Antibody side chains at a surface of methylmalonyl-CoA epimerase

A binder to this site on bacterial methylmalonyl-CoA epimerase faced a chemically mixed surface. Small aliphatic side chains lay among acidic and basic ones across a helix and nearby strands and loops, so the problem was to cover nonpolar atoms while leaving polar groups with either a partner or access to water.

Target sequence: MKLDHVGIAVTSIEQSRRFYESGLGLPAAPHTEEVAGEKVRVLKLECADPTHIELIESASPDSAIAKFIEKRGPGLHHLCYQTGDIVADIARLKSQGFTPLWDAPRPGADGCLVMFFHPKETFGVLTELAQKSR

Starting antibody Fv, heavy and light variable domains: VH: QVQLVQSGAEVKKPGASVKVSCKASGYTYTDYYINWMRQAPGQGLEWMGWIRAKDLETTYADKFQGRVTFTLDTSISTAYMELSRLRSDDTAVYYCARSFEFLPVPRYWGQGTLVTVSS VL: DVVMTQSPLSLPVTLGQPASISCRSSQSLLDKKGYNQLHWYLQKPGQSPQLLIYLVLYFPSGVPDRFSGSGSGTDFTLKISRVEAEDVGVYYCMQALQLPYTFGQGTKLEIK

Predicted complex (target, then binder):
């Protein structure tokens, strides 16, 4: 597994680009992506191949990101690991006693198949597994 | 690594029954199906049905309903397929395959068991 | 039952050349979650089938990058960018939208 990205919850992607794109010099993807199922918009910023920064803003007041920001403010939201076989990894983690957030993997950003594990399962870090399409 | 090992080849006469075993090793999941497929010589694949591990609920394809029985002994990780009233057109390689309940696509396949039905 | 139709049924290919296999279903395979329940298997000579592609676009570990899948609804394609000797065998598409699961007739890929 490789670290795919660090997800950062922000109030505004456009405002946070001042630090991450202009300040740190991280090249941003040409477009934000809307992830309708999660009610968020995301912007990918290149960091170190293959790892990137994912800035996440709420597209609706009832999104999980809106609730996160309301409770904890903007900040570090999750780590995502890239997997070559998300189905096998979910099955292995379930056999080891770790319960995924959903009954089955769901569509995520970038045409990925994704699954989350709640921080209670991961020793305090919301954790995402992602498998890229090809 | 998940491995499924099936019982050996069998030769049967028309009207008999056959029971094929399928033993899994290499993991301890509880949320899976054991699928059964067959492949007649020179032919394609045909799904016969499955058994769900957690409650032993079976589903049989209509073509086999009434002639096939699936069982699963979870204590020894062994599934069984019994096909009765055998006919010559039941001559095939029979495969077991395990699938995950959350994405129930046959994934780990046994090596196959040739069943030959001849008079 | 959902009928799965593959073409071609026989596919002789020169080593290093691309190959393309078509699969068509008698009804849409798009599920409520937005996934097409179409999967591909390879049965190498003398072996049991192995899962090659699931949900059109995703791969188990160990499947070479030269394999790709595409399609939606009723029309699906498996492509090999450069055929190698180890790719010889029979390719099956399978629908998993509804029971009974059904397979295409198979496409036999051979090196000519």
């Amino acid at each position: 597994m490789k670290l795919d990205h660090v997800g950062i919850a922000v109030t505004s992607i456009e405002q946070s680009r001042r630090f991450y794109e202009s300040g740190l010099g991280l090249p941003a993807a040409p477009h934000t992506e809307e992830v309708a199922g999660e009610k968020v918009r995301v912007l990918k910023l290149e960091c170190a191949d293959p790892t990137h920064i994912e800035l996440i803003e709420s597209a609706s007041p009832d999104s999980a990101i809106a609730k996160f920001i309301e409770k904890r403010g903007p900040g570090l939201h999750h780590l995502c690991y890239q997997t070559g076989d998300i189905v096998a990894d979910i099955a292995r983690l379930k056999s080891q006693g770790f319960t995924p957030l959903w009954d089955a993997p769901r569509p995520g950003a970038d045409g990925c198949l994704v699954m989350f594990f709640h921080p209670k399962e991961t020793f305090g870090v919301l954790t995402e597994l992602a498998q890229k399409s090809r | 690594q998940v491995q499924l090992v099936q019982s050996g080849a069998e030769v049967k006469k028309p009207g008999a029954s056959v029971k094929v075993s399928c033993k899994a090793s290499g993991y301890t999941y509880t949320d899976y199906y054991i699928n059964w497929m067959r492949q007649a010589p020179g032919q394609g694949l045909e799904w016969m049905g499955w058994i769900r591990a957690k409650d032993l609920e079976t589903t049989y394809a209509d073509k086999f309903q009434g002639r096939v029985t699936f069982t699963l002994d979870t204590s020894i990780s062994t599934a069984y397929m019994e096909l009765s009233r055998l006919r010559s057109d039941d001559t095939a390689v029979y495969y077991c395959a395990r699938s995950f309940e959350f994405l129930p696509v046959p994934r780990y396949w046994g090596q196959g068991t040739l069943v030959t039905v001849s008079s | 039952d959902v009928v799965m139709t593959q073409s071609p049924l026989s596919l002789p290919v020169t080593l290093g050349q691309p190959a393309s296999i078509s699969c068509r279903s008698s009804q849409s395979l798009l599920d409520k979650k937005g996934y097409n329940q179409l999967h591909w298997y390879l049965q190498k000579p003398g072996q049991s089938p192995q899962l090659l592609i699931y949900l059109v676009l995703y791969f188990p570990s160990g499947v070479p990058d030269r394999f790709s899948g595409s399609g939606s609804g009723t029309d699906f394609t498996l492509k090999i960018s450069r055929v190698e000797a180890e790719d010889v065998g029979v390719y099956y598409c399978m629908q998993a939208l509804q029971l009974p699961y059904t397979f295409g007739q198979g496409t036999k890929l051979e090196i000519k």

Residues were numbered sequentially along each chain, and those not marked heavy or light belong to the target. Every structure was computed, and every verdict on binding was drawn from those models without any measurement.

Step 1. The starting design served as the first baseline. Heavy Y29F removed the hydroxyl from a CDR-H1 tyrosine that lay against A91 and S95 in the target helix. Predicted binding was unchanged, and tyrosine stayed. Phenylalanine touched only S95, and heavy F102 lost contact with A104, so the hydroxyl and both lost contacts appeared dispensable.

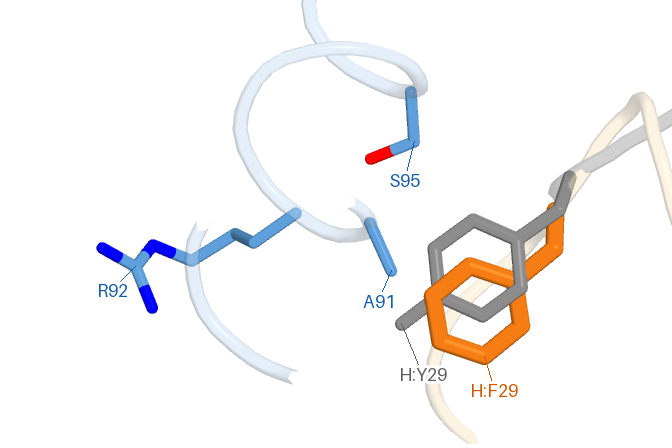
Heavy Y29F beside A91, R92 and S95, with the old side chain in gray, the new one in orange and target residues in blue. Throughout, dashed lines are the polar contacts of just the one model drawn; the description keeps to bonds found in a majority of the models.

Step 2. Light Y35W enlarged a CDR-L1 ring that rested on R106, P107 and L113. Predicted affinity held level, and the baseline was retained. Tryptophan met the same three residues, which suggested that the extra ring area found nothing useful to cover.

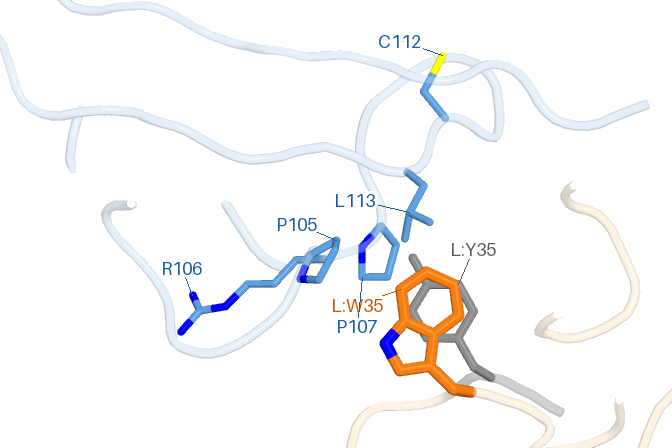
Light Y35W with P105, R106, P107, C112 and L113.

Step 3. In CDR-H3, heavy R107I put a nonpolar side chain in place of an arginine that formed a salt bridge with D85. The predicted effect was neutral, so arginine remained. Isoleucine only grazed V87, while light S61 made further contact with D85 and heavy Y27 reached S95. These gains may have compensated, or the bridge may have been worth little.

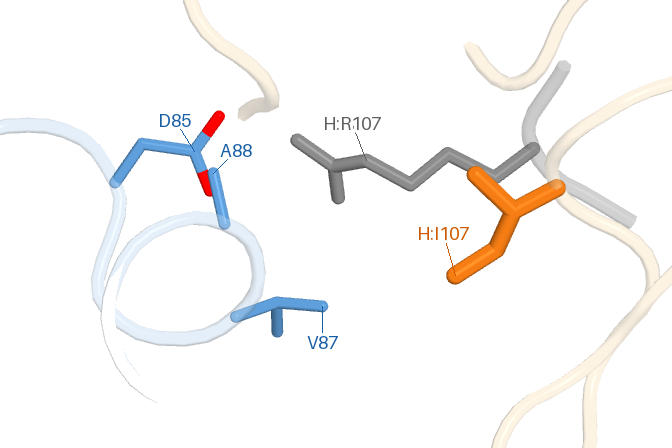
Heavy R107I near D85, V87 and A88.

Step 4. Light L55P placed proline in CDR-L2, where leucine had only brushed L113. The variant underperformed severely in silico and was discarded. No reliable bound arrangement emerged. Because proline restricts the backbone and lacks an amide hydrogen, a distorted loop seemed a likelier cause than the loss of so slight a contact.

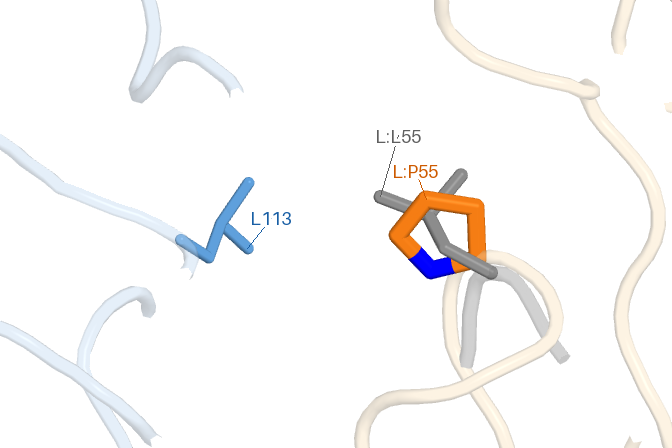
Light L55P next to L113.

Step 5. Light F59Q exchanged a CDR-L2 ring for a neutral amide. The phenylalanine had lain against R134 and made a backbone hydrogen bond to Q131. The modelled interaction was about as strong as before, and the substitution was not adopted. Glutamine preserved both contacts, implying that no ring was required. Elsewhere, light V63 and P64 lost backbone hydrogen bonds to R134, while light Y35 gained a hydrogen bond to the P105 backbone.

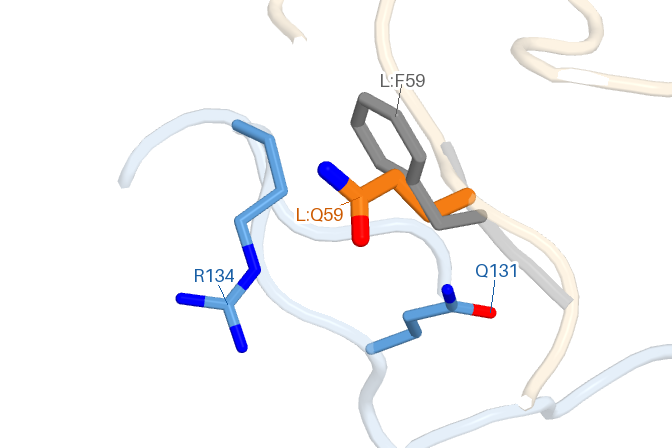
Light F59Q with Q131 and R134.

Step 6. Light S61P introduced proline at a CDR-L2 serine that made a backbone hydrogen bond to D85. Predicted affinity rose, and the variant became the baseline. The hydrogen bond gave way to packing between proline and D85. The ring may have steadied a backbone shape already suited to the target, repaying the lost bond.

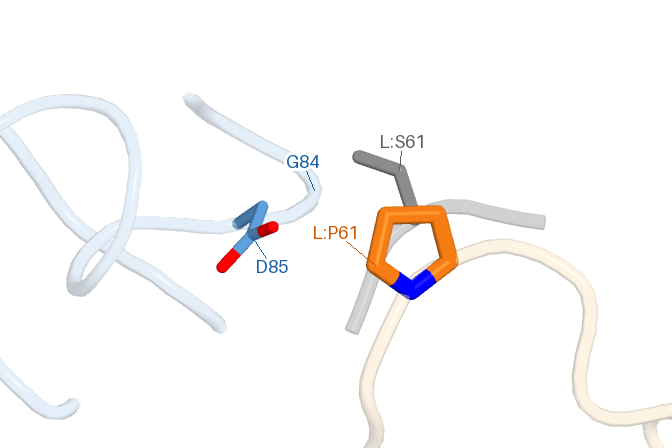
Light S61P beside G84 and D85.

Step 7. Heavy R107H replaced the arginine paired with D85 by a shorter, mostly neutral histidine. Predicted binding was unchanged, as was the baseline. Histidine settled against V87 as heavy L103 lost that contact, and heavy F102 reached K94. The salt bridge again appeared replaceable.

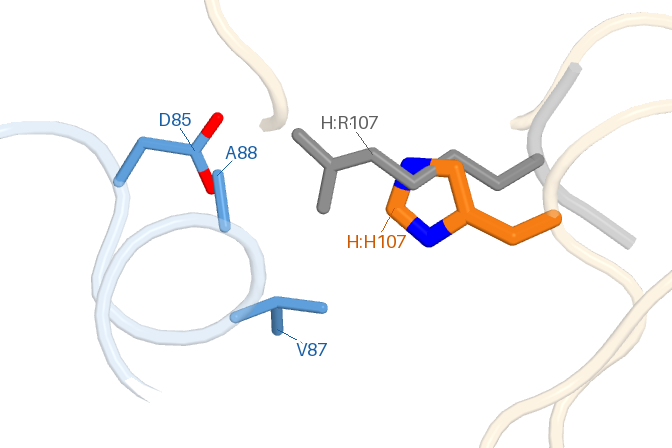
Heavy R107H near D85, V87 and A88.

Step 8. Heavy R107Q substituted an uncharged amide for the same partner of D85. The variant matched the baseline in silico and was set aside. Glutamine scarcely reached V87, and heavy L103 lost its contact there. With three replacements tolerated, the bridge probably contributed little, perhaps because pairing the charges barely repaid their desolvation.

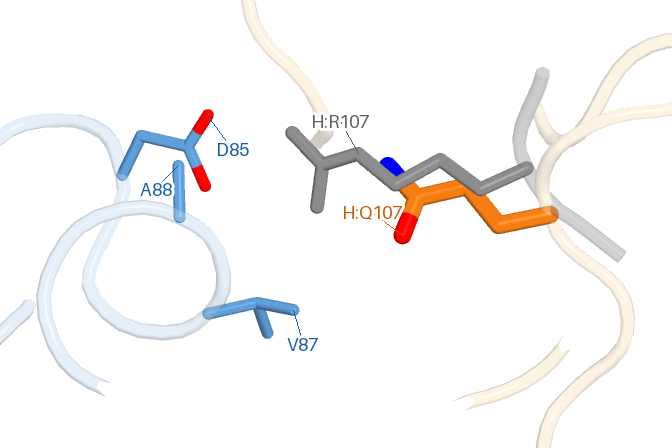
Heavy R107Q near D85, V87 and A88.

Step 9. Heavy L103V shortened a CDR-H3 leucine that leaned on V87. Predicted affinity neither rose nor fell appreciably, and leucine was kept. Valine touched P105 as well as V87, but either aliphatic side chain seemed adequate.

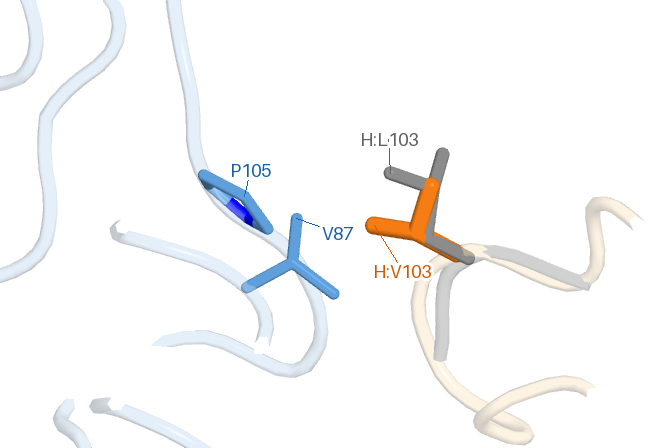
Heavy L103V with V87 and P105.

Step 10. Heavy F102V put a small branched side chain in place of a CDR-H3 ring spanning V87, I90, A91 and P105. The modelled interaction got stronger, and the substitution joined light S61P in the baseline. Valine contacted only I90, while heavy Y29 shifted from S95 to R92 and heavy T30 met S95. The smaller footprint did not itself explain the gain, although removing bulk may have let the heavy loops sit more comfortably on the helix.

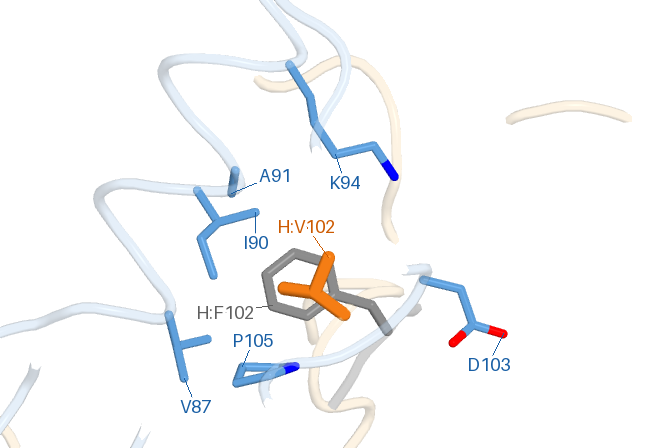
Heavy F102V among V87, I90, A91, K94, D103 and P105.

Step 11. Light F59E brought a carboxylate to the position that lay against R134 and made a backbone hydrogen bond to Q131. Predicted binding was reduced, so phenylalanine stayed. Glutamate kept both contacts but formed no salt bridge with R134. Light P64 lost its bond to R134, and heavy Y27 and T30 lost contact with the helix. Since glutamine had been tolerated on an earlier baseline, the likely cost was partial burial of an unpaired charge.

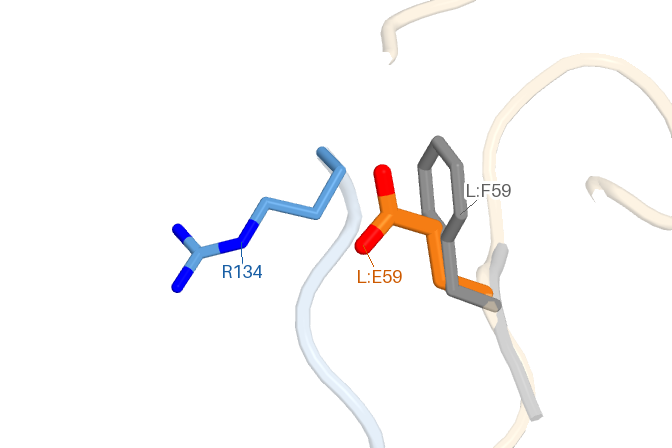
Light F59E beside R134.

Step 12. Heavy F100K substituted lysine for the CDR-H3 phenylalanine covering V87, A88 and A91. Predicted affinity fell sharply, and the variant was rejected. The complex could not be modelled with enough certainty to assign contacts. Lysine presumably removed a broad nonpolar face and brought a charge to side chains unable to solvate it.

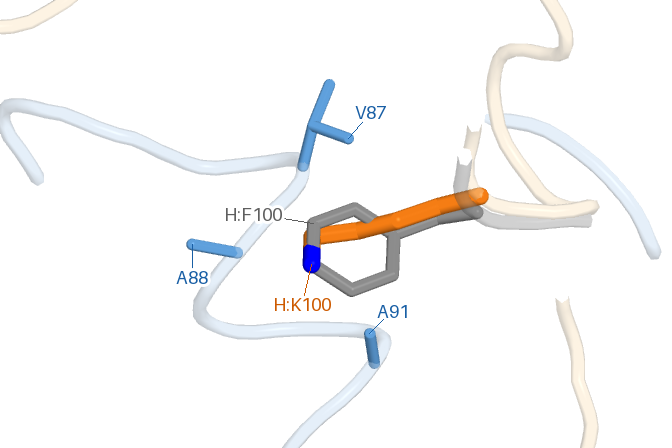
Heavy F100K with V87, A88 and A91.

Step 13. Light Y35L replaced the CDR-L1 tyrosine, which by then touched P105, R106, P107 and L113 and hydrogen-bonded to the R106 backbone. The variant outperformed the baseline in silico and took its place. Leucine touched just P107 and L113, and light Y58 gained contact with C112. Light K33 lost a salt bridge with D103 and approached the like-charged R106, so the contacts alone gave no clear explanation. Given that tryptophan had added nothing, a compact aliphatic group may have fitted this patch better than either ring.

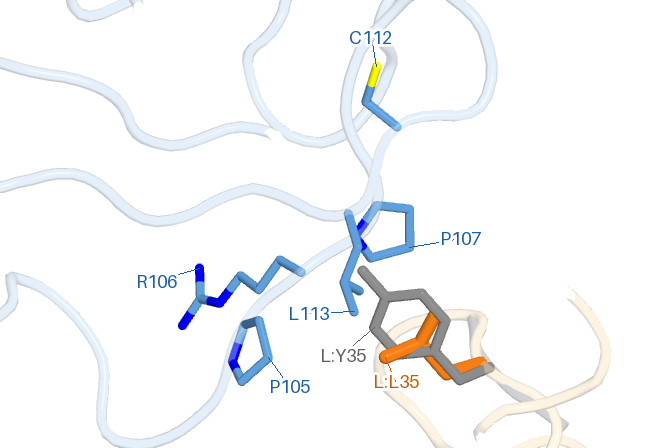
Light Y35L with P105, R106, P107, C112 and L113.

Step 14. Heavy T30F installed a ring at a CDR-H1 threonine that had no persistent target contact in this baseline. The predicted effect was negligible, and threonine was retained. Phenylalanine found no steady partner either, probably because the position lay at the rim of the interface.

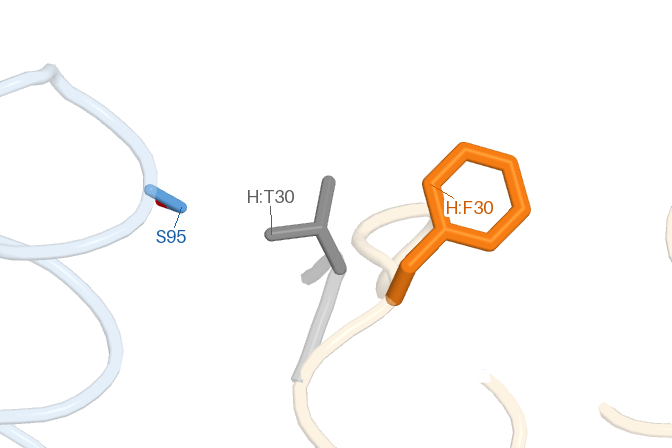
Heavy T30F near S95.

The best design was the baseline set in step 13, carrying light S61P, heavy F102V and light Y35L. It far outperformed the start in silico, although its interface was predicted with only moderate confidence.

Final sequence: VH: QVQLVQSGAEVKKPGASVKVSCKASGYTYTDYYINWMRQAPGQGLEWMGWIRAKDLETTYADKFQGRVTFTLDTSISTAYMELSRLRSDDTAVYYCARSFEVLPVPRYWGQGTLVTVSS VL: DVVMTQSPLSLPVTLGQPASISCRSSQSLLDKKGLNQLHWYLQKPGQSPQLLIYLVLYFPPGVPDRFSGSGSGTDFTLKISRVEAEDVGVYYCMQALQLPYTFGQGTKLEIK

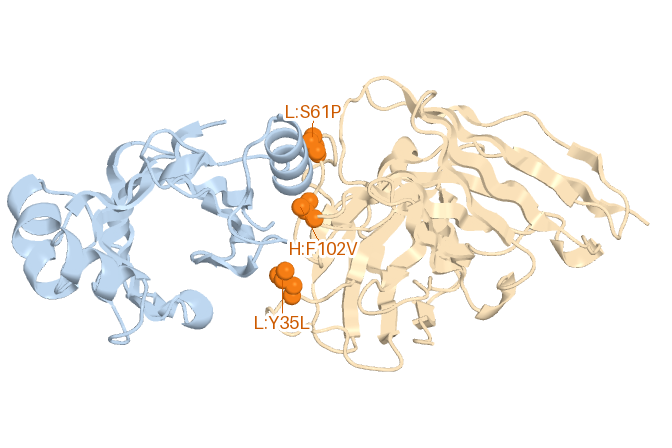
The final complex, with the target in pale blue, the binder in pale orange and side chains that differ from the start as orange spheres.

On the target helix, the predictions favored nonpolar side chains sized to their positions: phenylalanine at heavy 100 over V87, A88 and A91, the smaller valine at heavy 102 against V87 and I90, and leucine or valine at heavy 103. Over P107 and L113, they preferred leucine to an aromatic residue at light 35.

CDR-L2 carried much of the remaining modelled interface, with leucine favored at light 55, an uncharged residue at light 59 and proline at light 61. Light Y58 lay across C112, L113 and Q131 to S133, and salt bridges joined heavy D31 to K94 and light D65 to R134, but these positions were never varied. The features to avoid were lysine at heavy 100, proline at light 55 and, less severely, glutamate at light 59. Neither extra aromatic bulk at heavy 30 or light 35 nor the charge at heavy 107 brought a clear predicted benefit.